# Design review: a nanobody against a Salmonella fimbrial subunit

The surface this nanobody covers centres on a short helix, a loop and the strand that follows, near the N-terminus of a fimbrial subunit from Salmonella enterica. All structures and binding effects here are computed, and none is measured.

Target sequence: MTLQDEFASLFTAAGQTAGDKDFTIELENCDANVYSSVQARFEGTLDGTDATILKNEDDAENIGVQILDKSSTPMTFNDLQAWSAAVALTEGVTELSMPFTARYISTAVPVKSGTVDATATFYLQYN

Starting nanobody (VHH): QVQLQESGGGLVQAGGSLRLSCKASGISVSNSMMTWYRQAPGKERELVALINVEGETYTVDSVKGRFTISRDNVQNTVYLEMNNLKPEDTAVYYCNAWDLSRRRNYWGQGTQVTVSS

In silico complex, binder last:
Amino acid sequence: MTLQDEFASLFTAAGQTAGDKDFTIELENCDANVYSSVQARFEGTLDGTDATILKNEDDAENIGVQILDKSSTPMTFNDLQAWSAAVALTEGVTELSMPFTARYISTAVPVKSGTVDATATFYLQYN
Amino acid sequence: QVQLQESGGGLVQAGGSLRLSCKASGISVSNSMMTWYRQAPGKERELVALINVEGETYTVDSVKGRFTISRDNVQNTVYLEMNNLKPEDTAVYYCNAWDLSRRRNYWGQGTQVTVSS
């Protein structure tokens, strides 16, 4: 994804967020008779010491990526205890969409335009 | 407590105009980065326009020249002026504030805009 100069220049302090984009993790063949909810945790390469910020691996600078769960809480990466808000499995349902949001967060100013590429691995827990 | 309340949505014919309002309480729009997003049925939420604390604005290409973001610090309100509306502008429009003092985001509940052909 590409940050344009006009957008990048709007960030005036570190820690500002913008550009929220929703995505889902799609689950199939869920067994609601055995489990009542599902949670996710994420792992990835961090931007510095803030464990909520994924590093940008492309040429935009001073910008990282956060992932929020359905409660709009930033996920802490690389933490075995940092599970997302649970998504309920309703009886009779075999497919589930887990909602998340990705967003930009400035790590310093000025933010430099360019391409943003950040990746994370997710892990599921059935409860 | 912080609240953002959108209003001004409705049904309009193609080519028409609407002005959306986002009234804030508990925070100051002059000390926030204010953003309009929209989400059409079956589509991902997308950014529409922003205004930062310094008054600089950004509008996405698809609505550039037709939509204008502005704010009124006295009324503590942010506006989205939408002109020359098209059916593809049909969506729920959401207001977001990133408050500089609290360093937190706040969302409104959205207002529906429907553009008939």
């Amino acid at each position: 994804m590409t940050l344009q100069d006009e957008f990048a220049s709007l960030f005036t302090a570190a820690g500002q967020t913008a550009g929220d984009k929703d995505f889902t993790i799609e689950l199939e063949n869920c067994d609601a008779n055995v489990y009542s909810s599902v949670q996710a945790r994420f792992e990835g390469t961090l931007d510095g010491t803030d464990a909520t910020i994924l590093k940008n691996e492309d040429d935009a600078e001073n910008i990282g990526v956060q992932i929020l769960d359905k409660s709009s809480t930033p996920m802490t990466f690389n933490d075995l205890q940092a599970w997302s808000a649970a998504v309920a499995l309703t009886e009779g349902v075999t497919e589930l969409s887990m909602p998340f949001t990705a967003r930009y967060i400035s790590t310093a100013v000025p933010v430099k335009s360019g391409t943003v590429d950040a990746t994370a691995t997710f892990y599921l827990q059935y409860n | 407590q912080v609240q953002l309340q959108e209003s001004g949505g409705g049904l309009v014919q193609a080519g028409g105009s609407l002005r959306l309002s986002c009234k804030a309480s508990g925070i100051s729009v002059s000390n926030s980065m204010m953003t309009w997003y929209r989400q059409a049925p079956g589509k991902e939420r997308e950014l529409v326009a922003l205004i930062n604390v310094e008054g600089e604005t950004y509008t996405v290409d698809s609505v550039k020249g037709r939509f204008t973001i502005s704010r009124d610090n006295v009324q503590n309100t942010v506006y989205l002026e939408m002109n020359n509306l098209k059916p593809e502008d049909t969506a729920v429009y959401y207001c977001n504030a990133w408050d500089l003092s609290r360093r937190r985001n706040y969302w409104g509940q959205g207002t529906q805009v429907t553009v008939s052909s």

Numbering is sequential along each chain, with no antibody scheme. Each candidate is built on and compared with the parent sequence, meaning the best design so far.

At the start, the binder's CDR2 lies against the target's helix at Glu6, Phe7 and Leu10, while CDR3 follows target Ala14 to Thr17. In the binder's framework, Tyr37 hydrogen-bonds to target Gly19 and Asp20, and Glu44 and Arg45 form salt bridges with target Lys21 and Asp22, respectively.

## The helix and the adjoining strand

The candidate with asparagine in place of Tyr58 behaves as a compromised binder in the prediction. This CDR2 tyrosine rests on target Glu6, Phe7 and Leu10, whereas the candidate cannot be placed reliably on the target. A small amide probably covers too little of this largely hydrophobic patch.

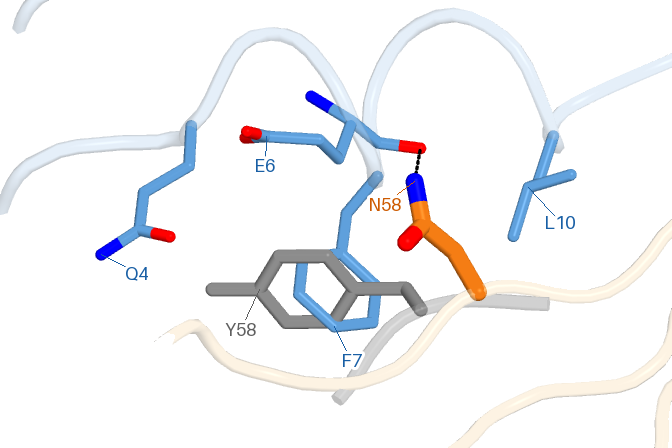
Asparagine in place of Tyr58 near target Glu6, Phe7 and Leu10, with the old side chain gray, the new one orange and target residues blue. The close-ups each come from a single predicted structure, whose polar contacts are dashed; some don't hold up in repeat predictions, and the text doesn't count them.

The predicted effect of threonine in place of Val53, also in CDR2, is a reduction in binding. The valine only grazes target Thr12, yet the candidate's position becomes uncertain. So slight a contact does not explain the loss.

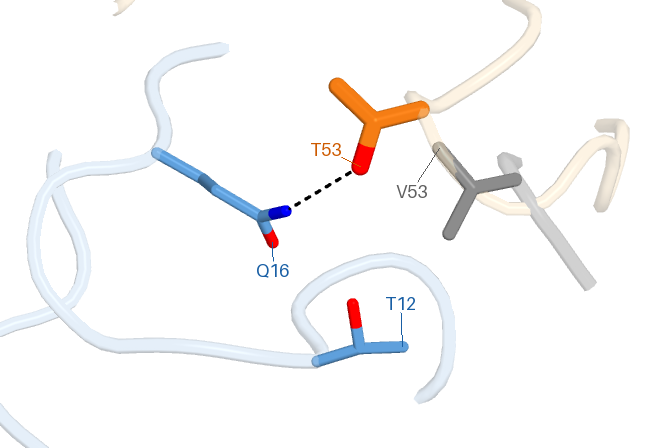
Threonine in place of Val53, with target Thr12 and Gln16.

With isoleucine in place of Met33 in CDR1, the binder is expected to bind much less tightly. Methionine lightly brushes target Leu10, Gln16, Thr17 and Ala18, and the candidate has no dependable pose. A flexible, unbranched chain may fit between helix and strand where a branched one cannot.

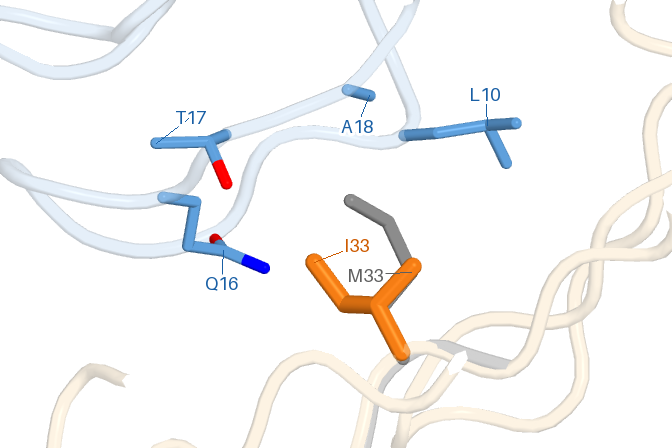
Isoleucine in place of Met33, laid onto the earlier design's pose, with target Leu10, Gln16, Thr17 and Ala18.

Consider asparagine in place of Trp98 in CDR3. It leaves predicted binding about the same. Tryptophan lies against target Gly15 and Gln16 and hydrogen-bonds to the Gly15 backbone, while asparagine bonds to the backbone and side chain of Thr17. Binder Met33 and Leu100 settle against Gln16, and binder Arg103 loses its bond to target Ala14. The gains seem to balance the losses, and the parent sequence stands.

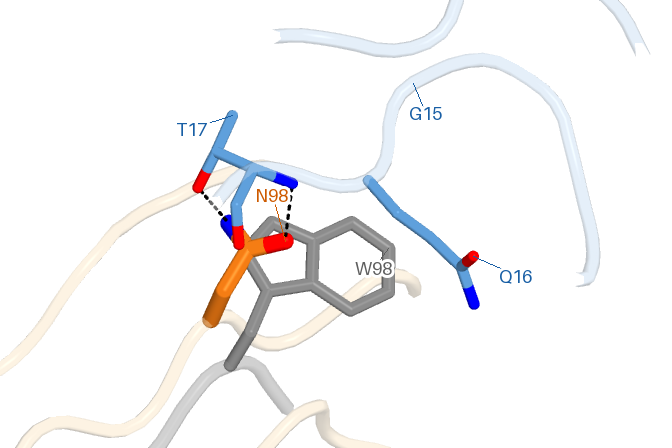
Asparagine in place of Trp98, with target Gly15, Gln16 and Thr17.

The candidate with leucine in place of Tyr58 and serine in place of Asn105 is modelled as a weaker binder. The changes remove the ring on the helix and the CDR3 amide that bonds to target Thr17, and no trustworthy pose emerges. Either could be responsible.

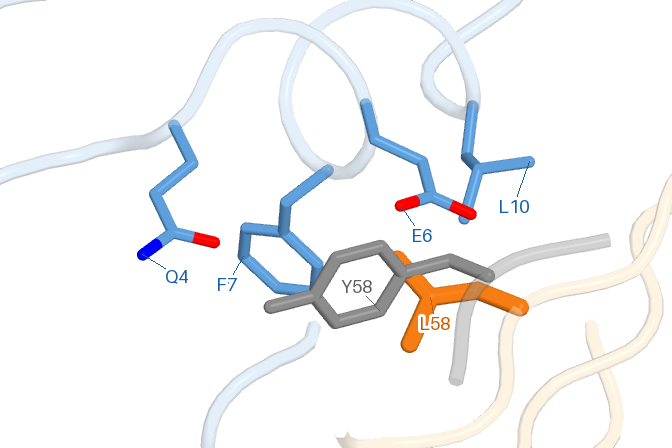
Leucine in place of Tyr58, with target Glu6, Phe7 and Leu10.

The computed effect of isoleucine in place of Leu50, together with histidine in place of Trp98, is an improvement. In CDR2, isoleucine keeps leucine's contacts with target Phe7 and Leu10. Histidine retains the bond to the Gly15 backbone, adds one to Thr17 and sits against Gln16 and Thr17. Binder Met33 now presses on target Leu10 and Phe11, and binder Leu100 on Gln16. The fit appears closer, though neither change can be credited alone. Both enter the parent sequence.

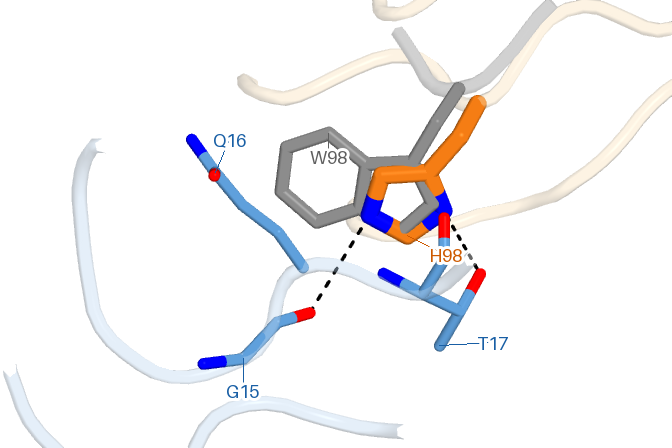
Histidine in place of Trp98, with target Gly15, Gln16 and Thr17.

## CDR2 and its neighbours

With aspartate in place of Asn52, the binder is predicted to hold the target far less tightly. This CDR2 asparagine touches target Leu10 and hydrogen-bonds to its backbone, while the candidate finds no reliable placement. Aspartate is similar in shape but cannot donate a hydrogen bond, and probably leaves an unpaired charge against the end of the helix.

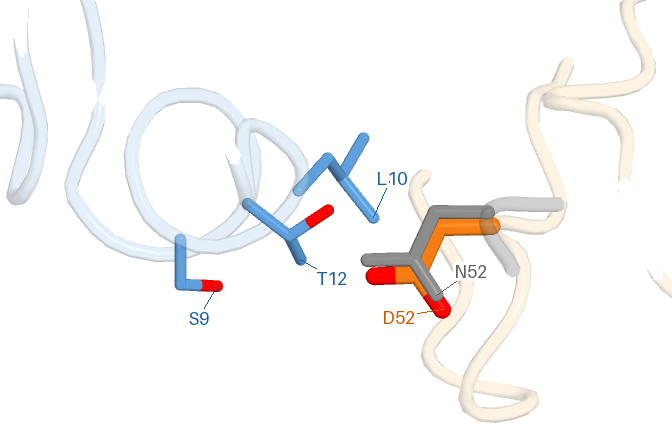
Aspartate in place of Asn52, with target Ser9, Leu10 and Thr12.

Take lysine in place of Glu56 with phenylalanine in place of Asn105. The pair hurts predicted binding. Either residue at CDR2 position 56 merely skims target Ser9 and Leu10. Phenylalanine trades the hydrogen bond to Thr17 for packing against Thr17 and target Arg103. Binder Lys64 gains a salt bridge with target Glu6, but binder Met33 leaves Phe11. The lost contacts may outweigh the new ones, though the two changes cannot be separated.

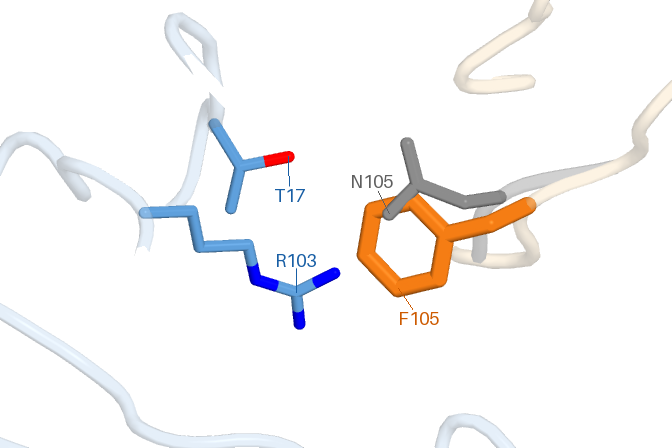
Phenylalanine in place of Asn105, with target Thr17 and Arg103.

The candidate with tyrosine in place of Met33 behaves as a severely compromised binder in the model. Methionine now nestles against target Leu10, Phe11 and Gln16, and with tyrosine the pose is unresolved. Together with the isoleucine result, this suggests a space that needs a slender, pliable side chain.

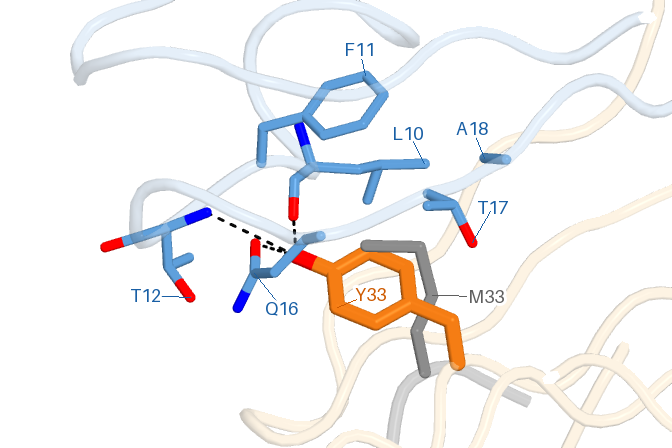
Tyrosine in place of Met33, with target Leu10, Phe11, Gln16 and Thr17.

The effect of serine in place of His98 on predicted binding is roughly neutral. Serine keeps a hydrogen bond to target Thr17 but gives up the Gly15 bond and the ring's packing, while binder Lys64 pairs with target Glu6. A ring seems dispensable here, since both asparagine and serine manage with bonds to Thr17. The parent sequence keeps histidine.

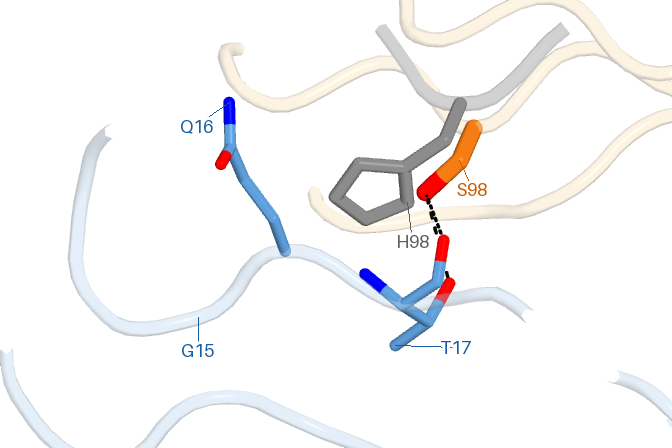
Serine in place of His98, with target Gly15, Gln16 and Thr17.

With histidine in place of Tyr58, the binder is expected to bind less tightly. Histidine still lies on target Glu6, Phe7 and Leu10 and even adds a hydrogen bond to Glu6, so the contacts alone do not account for the drop. Tyrosine's larger ring may cover the helix better than any replacement tried.

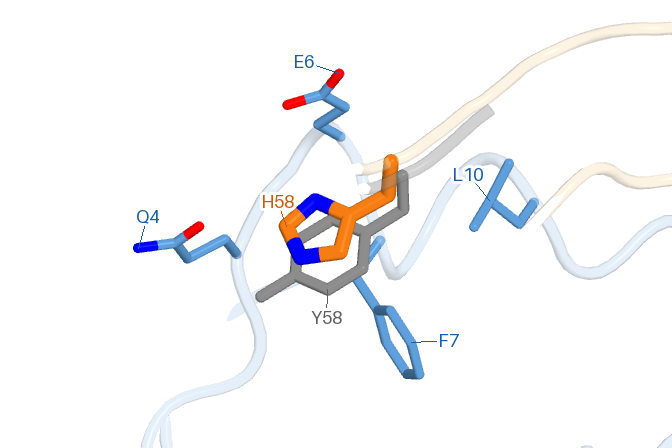
Histidine in place of Tyr58, with target Glu6, Phe7 and Leu10.

## The CDR3 side of the interface

Consider proline in place of Asn105. It helps predicted binding. The hydrogen bond to target Thr17 gives way to packing against target Leu68 and Ser72. Binder His98 leaves Gln16, bonds to target Asp20 and contacts target Arg103. Proline's compact nonpolar ring plausibly suits Leu68, and its rigidity may steady the loop. The change is carried forward.

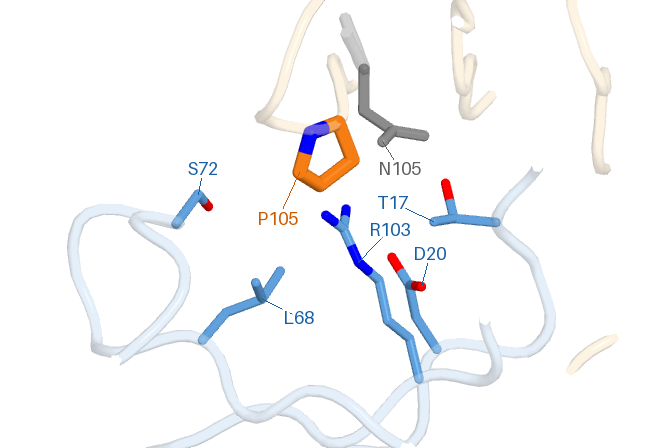
Proline in place of Asn105, with target Thr17, Asp20, Leu68, Ser72 and Arg103.

The candidate with aspartate in place of Pro105 is modelled as a much poorer binder. Packing on target Leu68 and Ser72 is replaced by a salt bridge with target Arg103, but the new carboxylate also sits close to target Asp20. Binder His98 loses its contacts with both of those charged residues. Repulsion and lost packing probably cost more than the salt bridge returns.

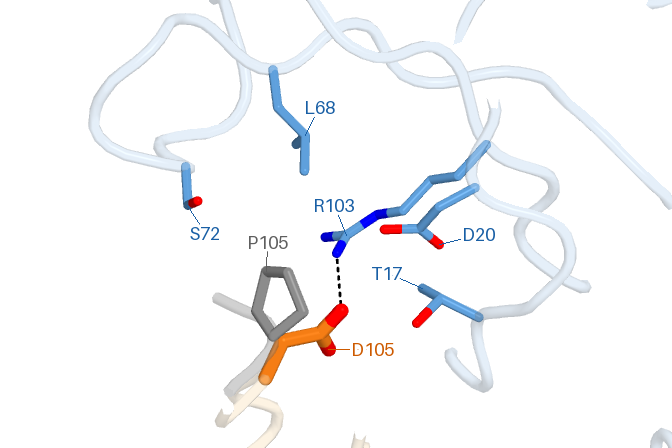
Aspartate in place of Pro105, with target Asp20, Leu68, Ser72 and Arg103.

The predicted effect of leucine in place of the binder's Arg103 is an improvement. Both residues make a backbone hydrogen bond with the target's own Arg103, and leucine also rests on target Pro74. Binder Asn96 gains a bond to target Asp20, while His98 stops packing against target Arg103. A nonpolar side chain likely suits Pro74 better than a charged one. Leucine joins the parent sequence.

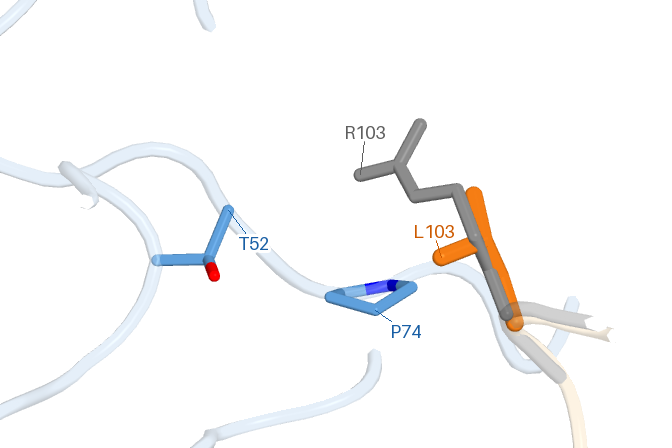
Leucine in place of the binder's Arg103, with target Thr52 and Pro74.

With tryptophan in place of His98 and arginine in place of Leu103, both starting residues, the binder is computed to bind less tightly. Tryptophan lies along target Gly15 to Thr17 without histidine's bonds to Thr17 and Asp20, and arginine bonds to the target's Ala14 backbone, giving up Pro74. Binder Tyr37 gains bonds to target Gly19 and Asp20, but binder Met33, Asn96 and Arg104 lose contacts with target Phe11, Asp20 and Ser72, respectively. CDR3 seems to slip back toward its starting arrangement, with neither change isolated as the cause.

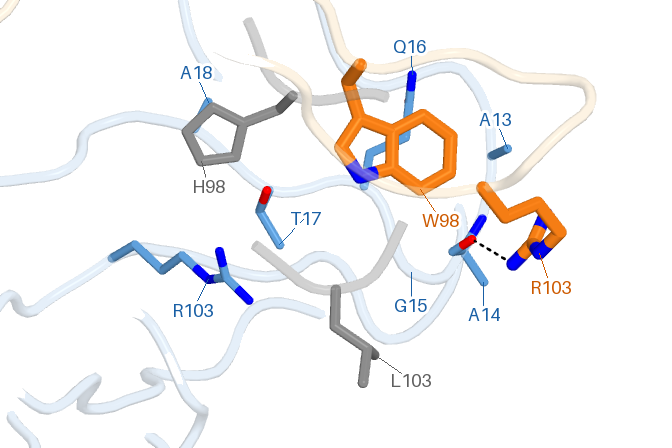
Tryptophan in place of His98 and arginine in place of Leu103, with target Ala14, Gly15, Gln16, Thr17 and Arg103.

Take proline in place of Leu103. It hurts predicted binding badly. The Pro74 packing and the backbone bond to target Arg103 vanish, and proline makes no lasting contact. Binder Asn96 and His98 lose their bonds to target Asp20, and binder Arg104 leaves Ser72, although Tyr37 bonds to target Gly19 and Asp20 and Pro105 meets target Arg103. Proline lacks a backbone NH and restricts the chain, which may prevent the pairing that both leucine and arginine can make.

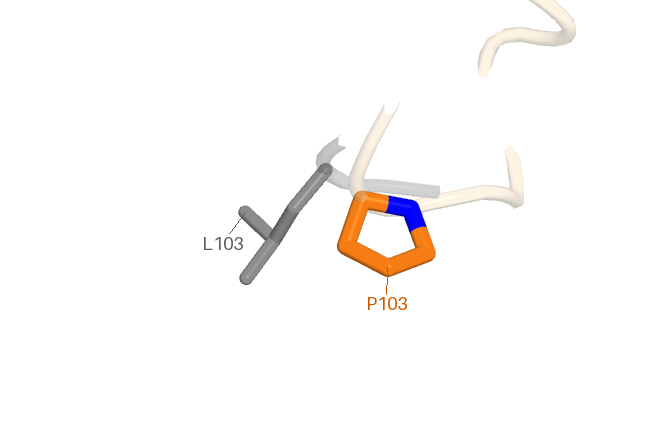
Proline in place of Leu103, with the old binder laid onto the new pose and no target residue close enough to draw.

## The outer edge of CDR1

The candidate with threonine in place of Ser28 behaves as a binder about equivalent to the parent sequence in the prediction. Neither residue holds a contact with the target, so the extra methyl group presumably has little to act on. Serine stays.

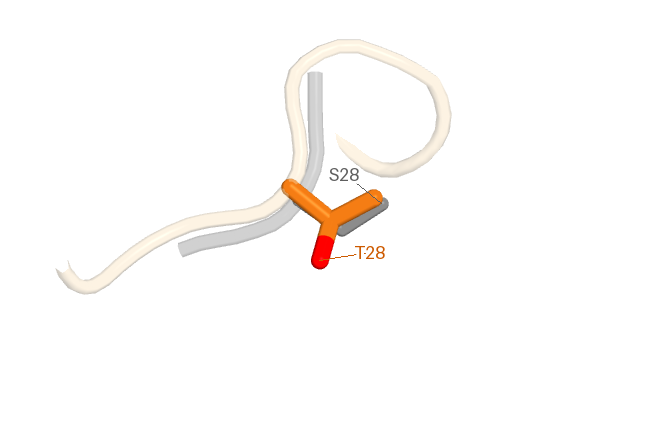
Threonine in place of Ser28, with no target residue close enough to draw.

## The interface as a whole

The best design carries isoleucine in place of Leu50, histidine in place of Trp98, leucine in place of Arg103 and proline in place of Asn105. It is predicted to bind far better than the start, with a confidently modelled interface.

Final sequence: QVQLQESGGGLVQAGGSLRLSCKASGISVSNSMMTWYRQAPGKERELVAIINVEGETYTVDSVKGRFTISRDNVQNTVYLEMNNLKPEDTAVYYCNAHDLSRLRPYWGQGTQVTVSS

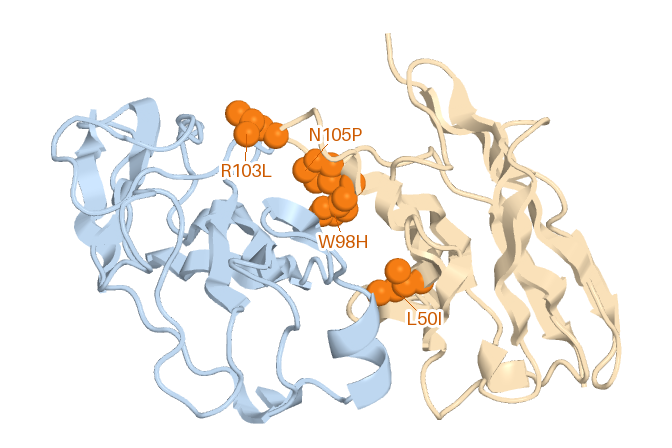
The whole final complex, with the target pale blue, the binder pale orange and the side chains that differ from the start as orange spheres.

On the target's helix and the loop after it, the predictions favor hydrophobic cover of Phe7, Leu10 and Phe11. The binder supplies this with a large aromatic ring at 58, an aliphatic residue at 50 and a flexible methionine at 33, alongside a neutral amide at 52 for the Leu10 backbone. Valine is preferred to threonine at 53, for unclear reasons.

Along the strand, they favor polar partners. Binder position 98 tolerates several sizes, with histidine reaching both target Thr17 and Asp20, and binder Asn96 and Tyr37 also engage Asp20. The salt bridges from binder Glu44 and Arg45 to target Lys21 and Asp22 persist, though no candidate tests them. Further along CDR3, the predictions favor proline at 105 against target Leu68, and leucine at 103 against target Pro74 with its backbone free to bond to target Arg103.

In the binder, they argue against smaller residues at 58, branched or aromatic ones at 33, a negative charge at 52 or 105, and proline at 103.